Reading a nanobody interface on a DUF6941 protein

The target was a DUF6941 family protein from Bacillaceae, or possibly one domain of it. Its sequence was: MARVGYVIVCEDIFNDKEMIIKNPYNAITPYSVPGNFSFVLGFSLLELQINVPYKLKIEIHDEEGDLVIPTQELDFKFSPPTDQQVQNTMNSGPVNSGSINMDFNNIVFKKSGFHSFSVTVNNEHTNTIQIPVRASQNI

The site combined strands and loops, with exposed backbone beside hydrophobic side chains. The binder was a nanobody of 116 residues, numbered sequentially rather than by an antibody scheme, and it began as: EVQLVESGGGQVETGGSLRLSCQASGSVSSILIMAWFRQRPGKEREFVATILIGSGDATYGSSVKGRFTISRDNAKSTVYLQMNSLKPEDTAVYYCYAEAILGESWGQGTQVTVSS

Co-folded model of the target and the binder:
Amino acid sequence: MARVGYVIVCEDIFNDKEMIIKNPYNAITPYSVPGNFSFVLGFSLLELQINVPYKLKIEIHDEEGDLVIPTQELDFKFSPPTDQQVQNTMNSGPVNSGSINMDFNNIVFKKSGFHSFSVTVNNEHTNTIQIPVRASQNI
Amino acid sequence: EVQLVESGGGQVETGGSLRLSCQASGSVSSILIMAWFRQRPGKEREFVATILIGSGDATYGSSVKGRFTISRDNAKSTVYLQMNSLKPEDTAVYYCYAEAILGESWGQGTQVTVSS
């Protein structure tokens, strides 16, 4: 059964020979609140299987439980390319894992306080982290 | 996003061997499937071989089974296609393919020419 592994909010993620996470944010600090801030959401999905449909859901809530942006949804299914006959006999393969980096540019944060960043797979497993939002002009 | 770069193409006589390489870069940790396709002159692009990155399990097109071997080196984010017992009908542009969580990627291709 697929699970969400790590969840990280950071400045950037580079995936070459290895994953490098640039500047994990302990806080989201737009110049003012309300204000814009750009970040990368990185997360992993574990125990993925080929030929199984998945639904991914990303939600960001402020401290009062209000959505910051519309819920982000993605459907996906890995279907290995192969001959029709071979593909018809190829069941779910061994479990796999993968990582996703999603860019969120110029997101408006209307309120300060702890915001929750939730990643859900197949409405079955959710991992949530909390990051405080505060104006950098007040620092 | 994933970028794919093929290498190892060239000219070889019938019965010879070549080894193609495909190196992935970018969001390589999201790749679950890599494959080789080819486009023979005047034909549509066709499946050659697939490998599951996690397990190493591989499948082959019927025209290449027993002659071609796909393999991976996850530390180098690279897959290989060992092509043995080459025939003139194997002459094609060979394309690397990757299927990642957020989409698929294609390489720009490498030419293989098998002379009589």

Nothing was measured at the bench; every structure and every change in binding came from computation. Each step edited the incumbent, the best design so far, and was compared with it.

We began with V28N/S55R, which was predicted to raise affinity greatly and gave a new incumbent. In CDR1, Val28 had only grazed the target's Asn15 and Asp16, whereas Asn28 formed a backbone-to-backbone hydrogen bond with its Asn101. The binder's Ser29 moved from the target's Asn15 and Ser99 to Ile100, and its Ser30 took over bonding to Ser99. In CDR2, Ser55 had rested against the target's Pro94; the longer arginine bonded to that backbone and lay against Val95. Either edit could have contributed.

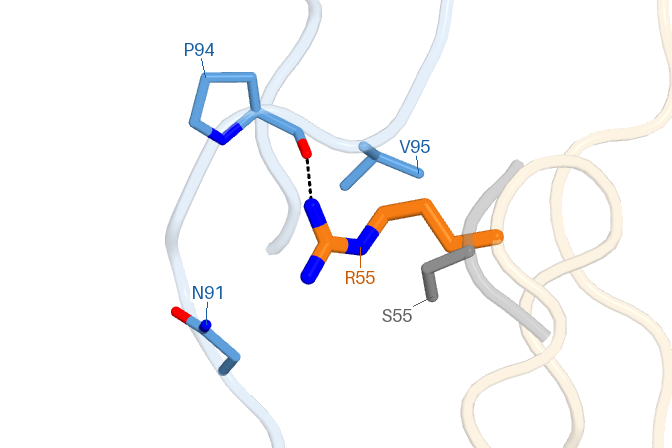
S55R near target Asn91, Pro94 and Val95, with the old side chain gray, the new one orange and target residues blue. Here and below, any dashes link polar atoms that lie close in one sampled model; the description keeps to bonds found in a majority of the models.

When introduced next, S27P/T50S impaired predicted binding and was dropped. Pro27 in CDR1 engaged the target's Asn15, previously just brushed. But Thr50 in CDR2 had bonded to the target's Pro81 backbone and touched Met90, and serine did neither. Its missing methyl group may have mattered.

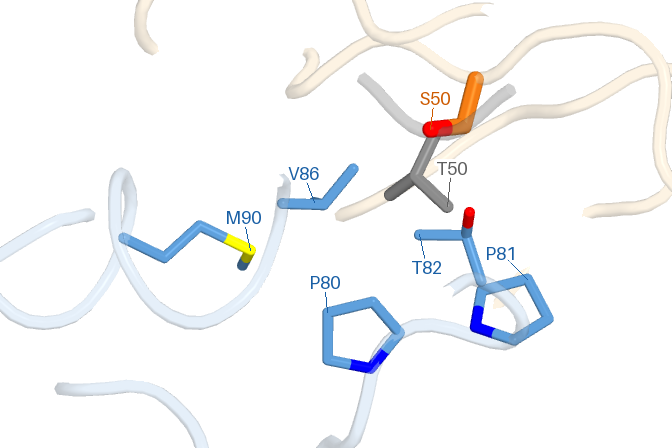
T50S near target Pro81, Thr82 and Met90.

For predicted binding, S29I/R55V was severely detrimental. Ser29 had touched the target's Ile100, and Arg55 its Pro94 and Val95. With branched hydrophobic residues at both positions, the binder could not be placed reliably, so no new contacts could be read.

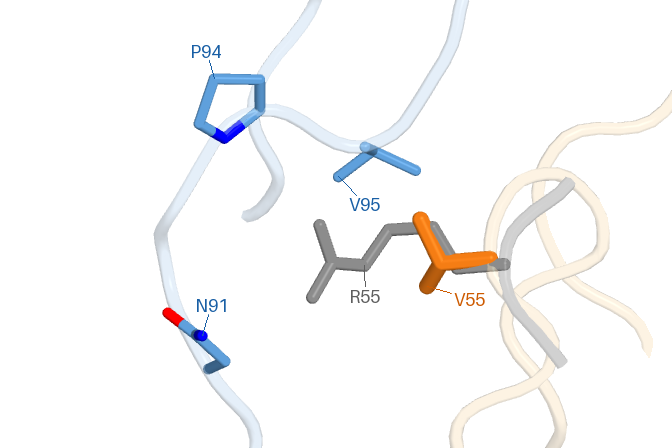
R55V, laid onto the earlier pose, near target Pro94 and Val95.

With R55W/I101V present, the modelled hold loosened. Tryptophan kept the bond to the target's Pro94 and spread onto Leu48, Gln49, Ile50 and Asn96. In CDR3, the shorter Val101 retained the target's Phe76, Phe78 and Ile100 but lost Gly98. Broader contact did not ensure a better design.

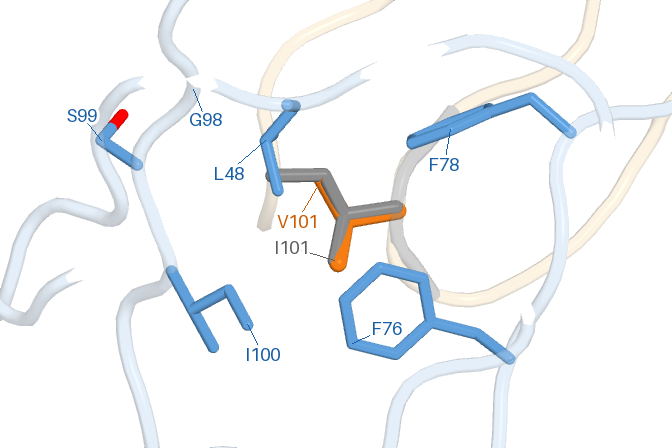
I101V near target Phe76, Phe78, Gly98 and Ile100.

When the binder carried L32R/E99A, its predicted affinity fell. Arg32 in CDR1 kept leucine's contact with the target's Phe78, adding Val95 and a bond to the Ser97 backbone. Ala99 in CDR3 gave up glutamate's bond to the target's Ser79 backbone. That loss, or a charge beside a hydrophobic patch, could have been the cost.

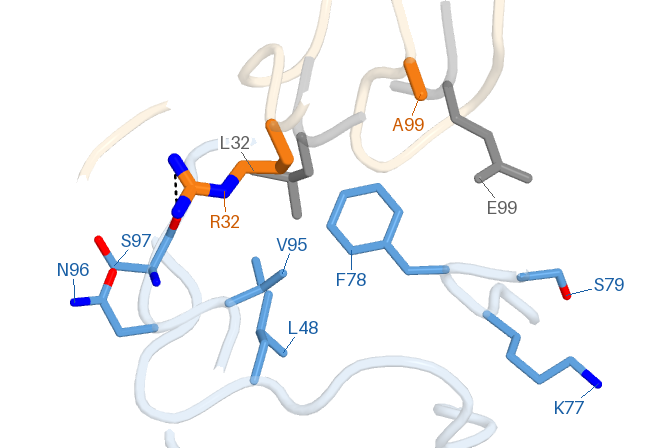
L32R/E99A near target Phe78, Ser79, Val95 and Ser97.

Introducing L52I had little effect on computed binding, and the incumbent stayed. This CDR2 residue kept the target's Met90 and added Ile50, while the binder's Thr50 lost its bond to Pro81. Either hydrophobic isomer seemed to fit.

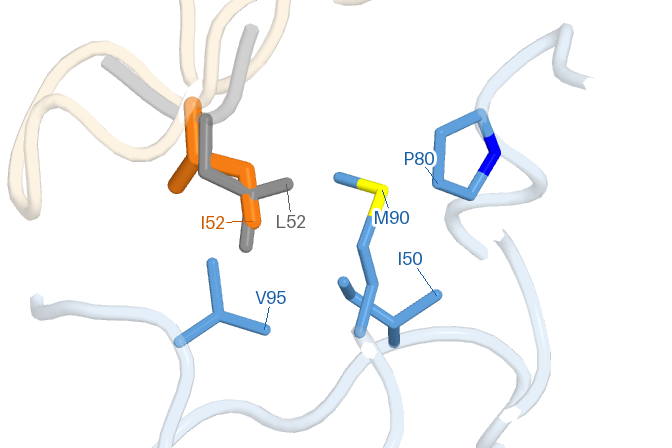
L52I near target Ile50 and Met90.

For predicted binding, E99Q was beneficial, and it joined the incumbent. Glutamine preserved the bond to the target's Ser79 backbone and also settled against Phe78, which the binder's Ile101 released. The binder's Ile33 gained contact with Ser79. A neutral amide probably paid less than a carboxylate to shed water beside an aromatic ring.

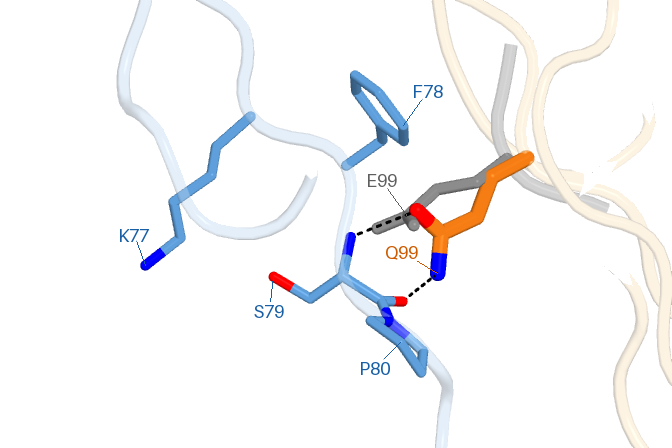
E99Q near target Phe78 and Ser79.

Once L32W was present, the hold was expected to loosen. Tryptophan touched the target's Phe78, as leucine had, and reached Gly98 too. The contacts did not explain the decline, though the ring may have been too bulky.

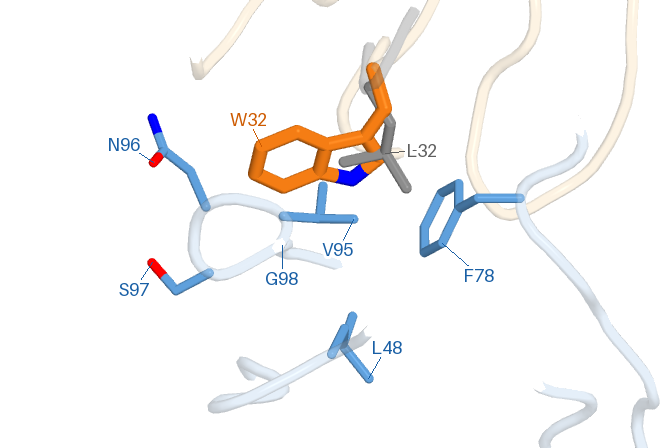
L32W near target Phe78 and Gly98.

With N28V/D57E, computed affinity fell sharply. Glu57 in CDR2 reached the target's Met90 more fully than aspartate had. Val28, however, lost the backbone bond to the target's Asn101, and the binder's Ser29 replaced Ser30 opposite Ser99. CDR1 had slipped back toward its starting arrangement.

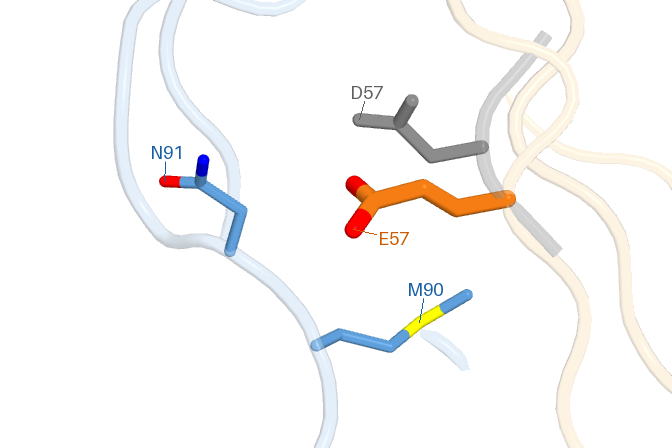
D57E near target Met90 and Asn91.

Introducing G54I/Q99T impaired modelled binding. Position 54 in CDR2 remained peripheral, skimming the target's Pro94 and Val95 instead of Asn96. Thr99 lost glutamine's bond to the target's Ser79 and most of its contact with Phe78, plausibly because it was too short.

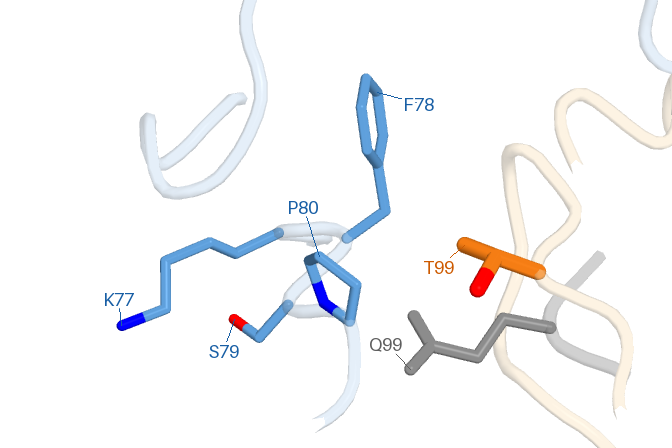
Q99T near target Phe78, Ser79 and Pro80.

For predicted binding, S29Y was strongly detrimental. Tyrosine still touched the target's Ile100, but the binder's Leu102 lost that residue, and its Ile33 lost Ser79. A large ring here may have crowded the neighboring CDR3.

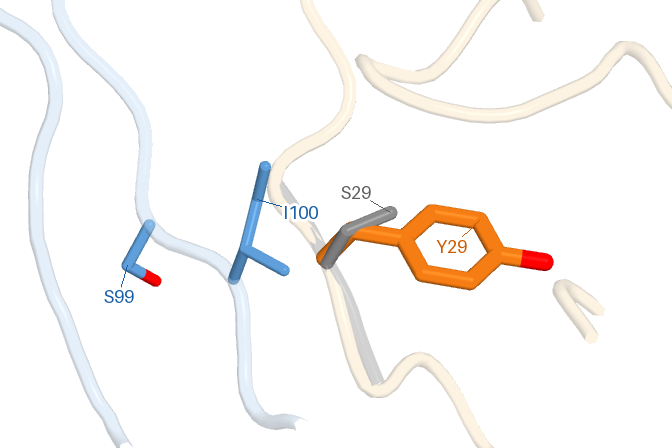
S29Y near target Ser99 and Ile100.

With I53T present, the modelled hold stayed about the same, and the edit was not kept. Both side chains at this CDR2 position merely skirted the target's Asn96, so their polarity apparently mattered little.

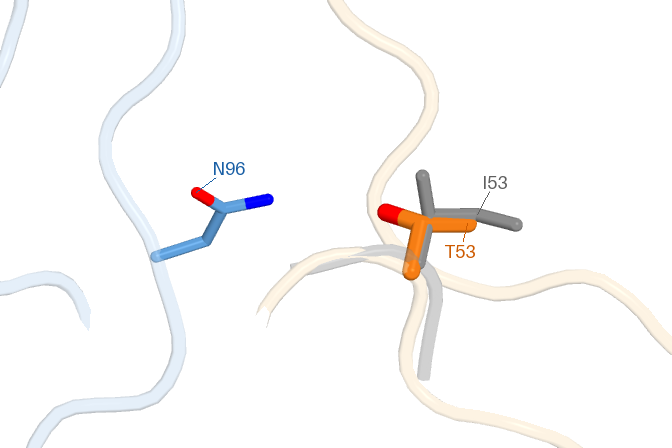
I53T near target Asn96.

When the binder carried S29N/Y97N, its expected affinity fell. Asn29 kept serine's contact with the target's Ile100. At the base of CDR3, Tyr97 had lain against the target's Pro81, while asparagine found no lasting partner. Aromatic rings suit proline, so this was a plausible loss, though the edits were not separated.

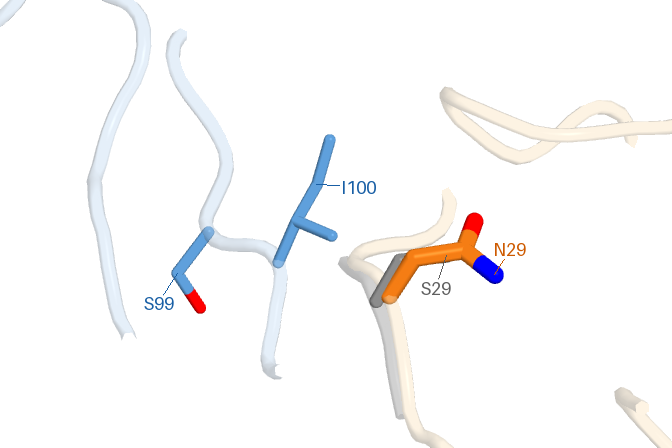
S29N near target Ser99 and Ile100.

Introducing N28L/L32I left predicted binding essentially unchanged, and the incumbent stood. Ile32 kept the target's Phe78 and added Asn96. Leu28 maintained the backbone bond to the target's Asn101, showing that this bond did not require asparagine's amide.

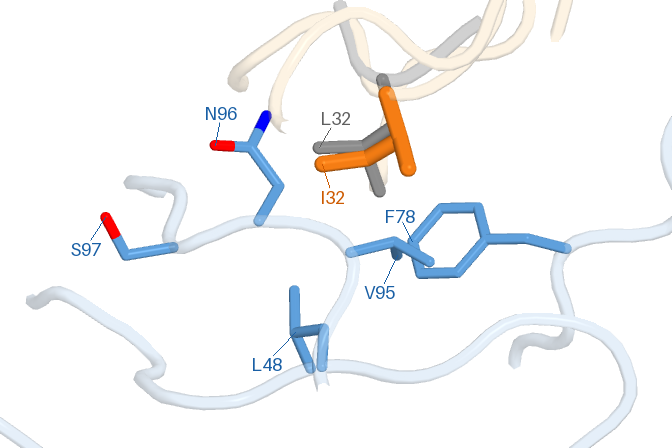
L32I near target Phe78 and Asn96.

For computed binding, I33R was highly detrimental. In CDR1, isoleucine had nestled against the target's Phe78, Ser79 and Pro80. Arginine met Pro81 and Met90 instead, and the binder shifted, its framework Phe47 losing the target's Thr82. A long, charged side chain seemed ill suited to this largely nonpolar spot.

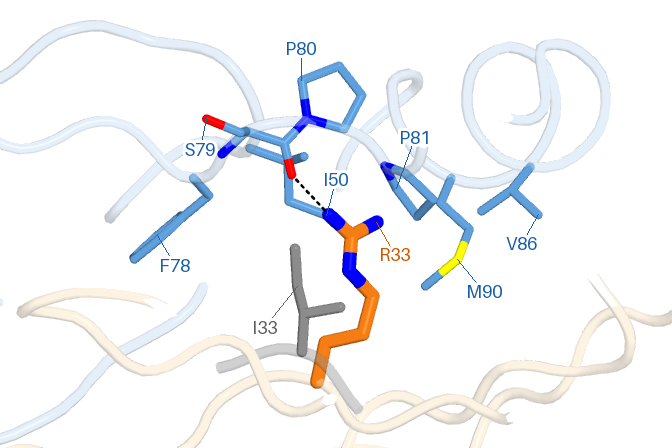
I33R near target Phe78, Pro80, Pro81 and Met90.

With G26V/L32D present, the predicted hold loosened drastically, and no dependable binding position emerged. Gly26 in CDR1 had made no lasting contact, while Leu32 had covered the target's Phe78. Valine might have strained the loop, or aspartate might have resisted burial against the ring.

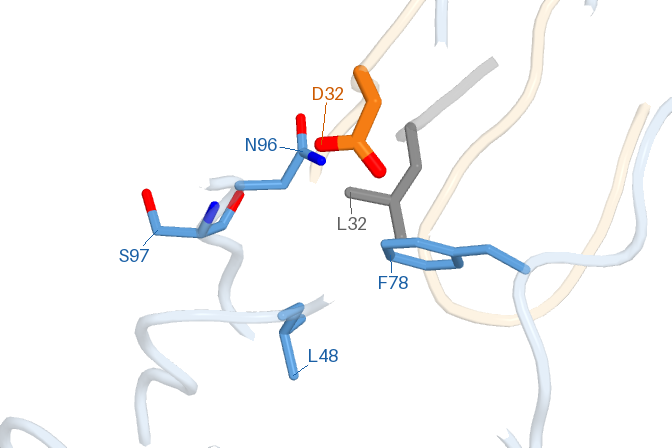
L32D, laid onto the earlier pose, near target Leu48 and Phe78.

When the binder carried L52I/I101L, its modelled affinity declined. Ile52 kept the target's Ile50 and Met90 but lost Val95. Leu101 retained the target's Phe76, Gly98 and Ile100 and added Ser99. L52I alone had been neutral in an earlier incumbent, which cast suspicion on Leu101, although its contacts gave no clear reason.

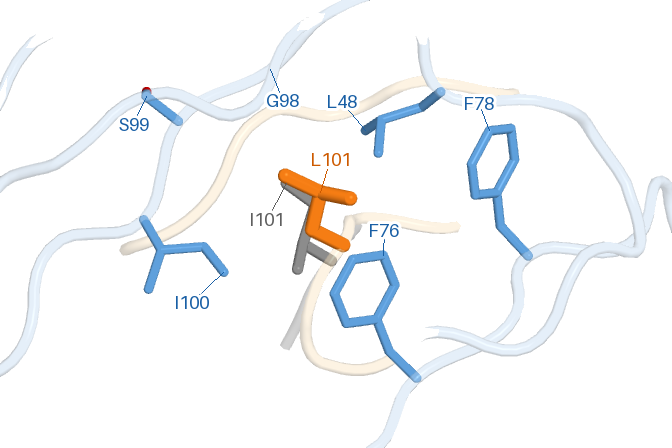
I101L near target Phe76, Gly98, Ser99 and Ile100.

Introduced alone, N28V impaired predicted binding. The backbone bond to the target's Asn101 vanished, and the binder's Ser29 again displaced Ser30 opposite Ser99. This isolated a real contribution from position 28 within the model. Since asparagine and leucine both supported the bond, valine's branching next to the backbone may have disfavored that loop shape.

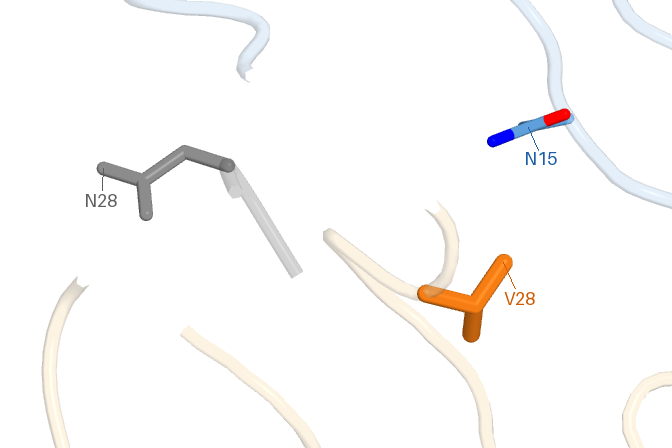
N28V near target Asn15, with the old binder laid onto the new pose.

The best design overall carried V28N/S55R/E99Q. It was predicted to bind far better than the start, with moderate confidence in its interface. Its sequence was: EVQLVESGGGQVETGGSLRLSCQASGSNSSILIMAWFRQRPGKEREFVATILIGRGDATYGSSVKGRFTISRDNAKSTVYLQMNSLKPEDTAVYYCYAQAILGESWGQGTQVTVSS

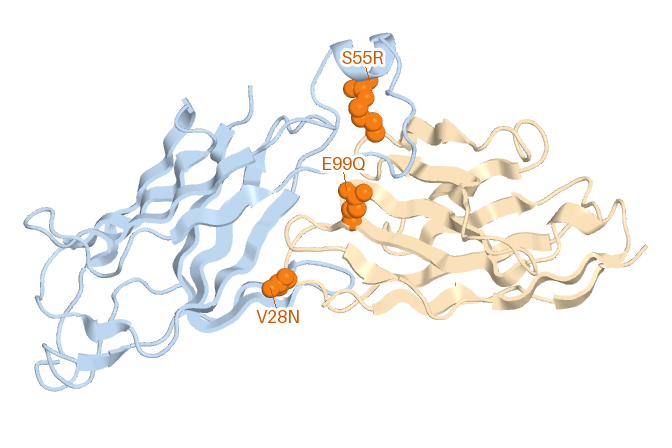
The final complex, with the target pale blue, the binder pale orange and side chains that differ from the start as orange spheres.

So what did this target want? The predictions favored a CDR1 whose backbone paired with the target's Ser99 and Asn101, with asparagine or perhaps leucine at binder position 28 and small serines at 29 and 30. Around the target's Phe78, they favored medium aliphatic residues at binder positions 32 and 33, and a neutral glutamine at 99 that could reach the Ser79 backbone.

The favored design also held the target's Pro81 with the aromatic Phe37, Phe47 and Tyr97, and covered its Ile100 with Ile101 and Leu102. In CDR2, it set an aliphatic residue at 52 against the target's Met90, and Arg55 against Pro94 and Val95, though arginine's own contribution was never isolated.

The clearest things to avoid, by these predictions, were valine at binder position 28, bulky rings at 29 or 32, and arginine at 33. Paired edits also cautioned, less firmly, against charge at 32 and shorter side chains at 50, 97, 99 or 101.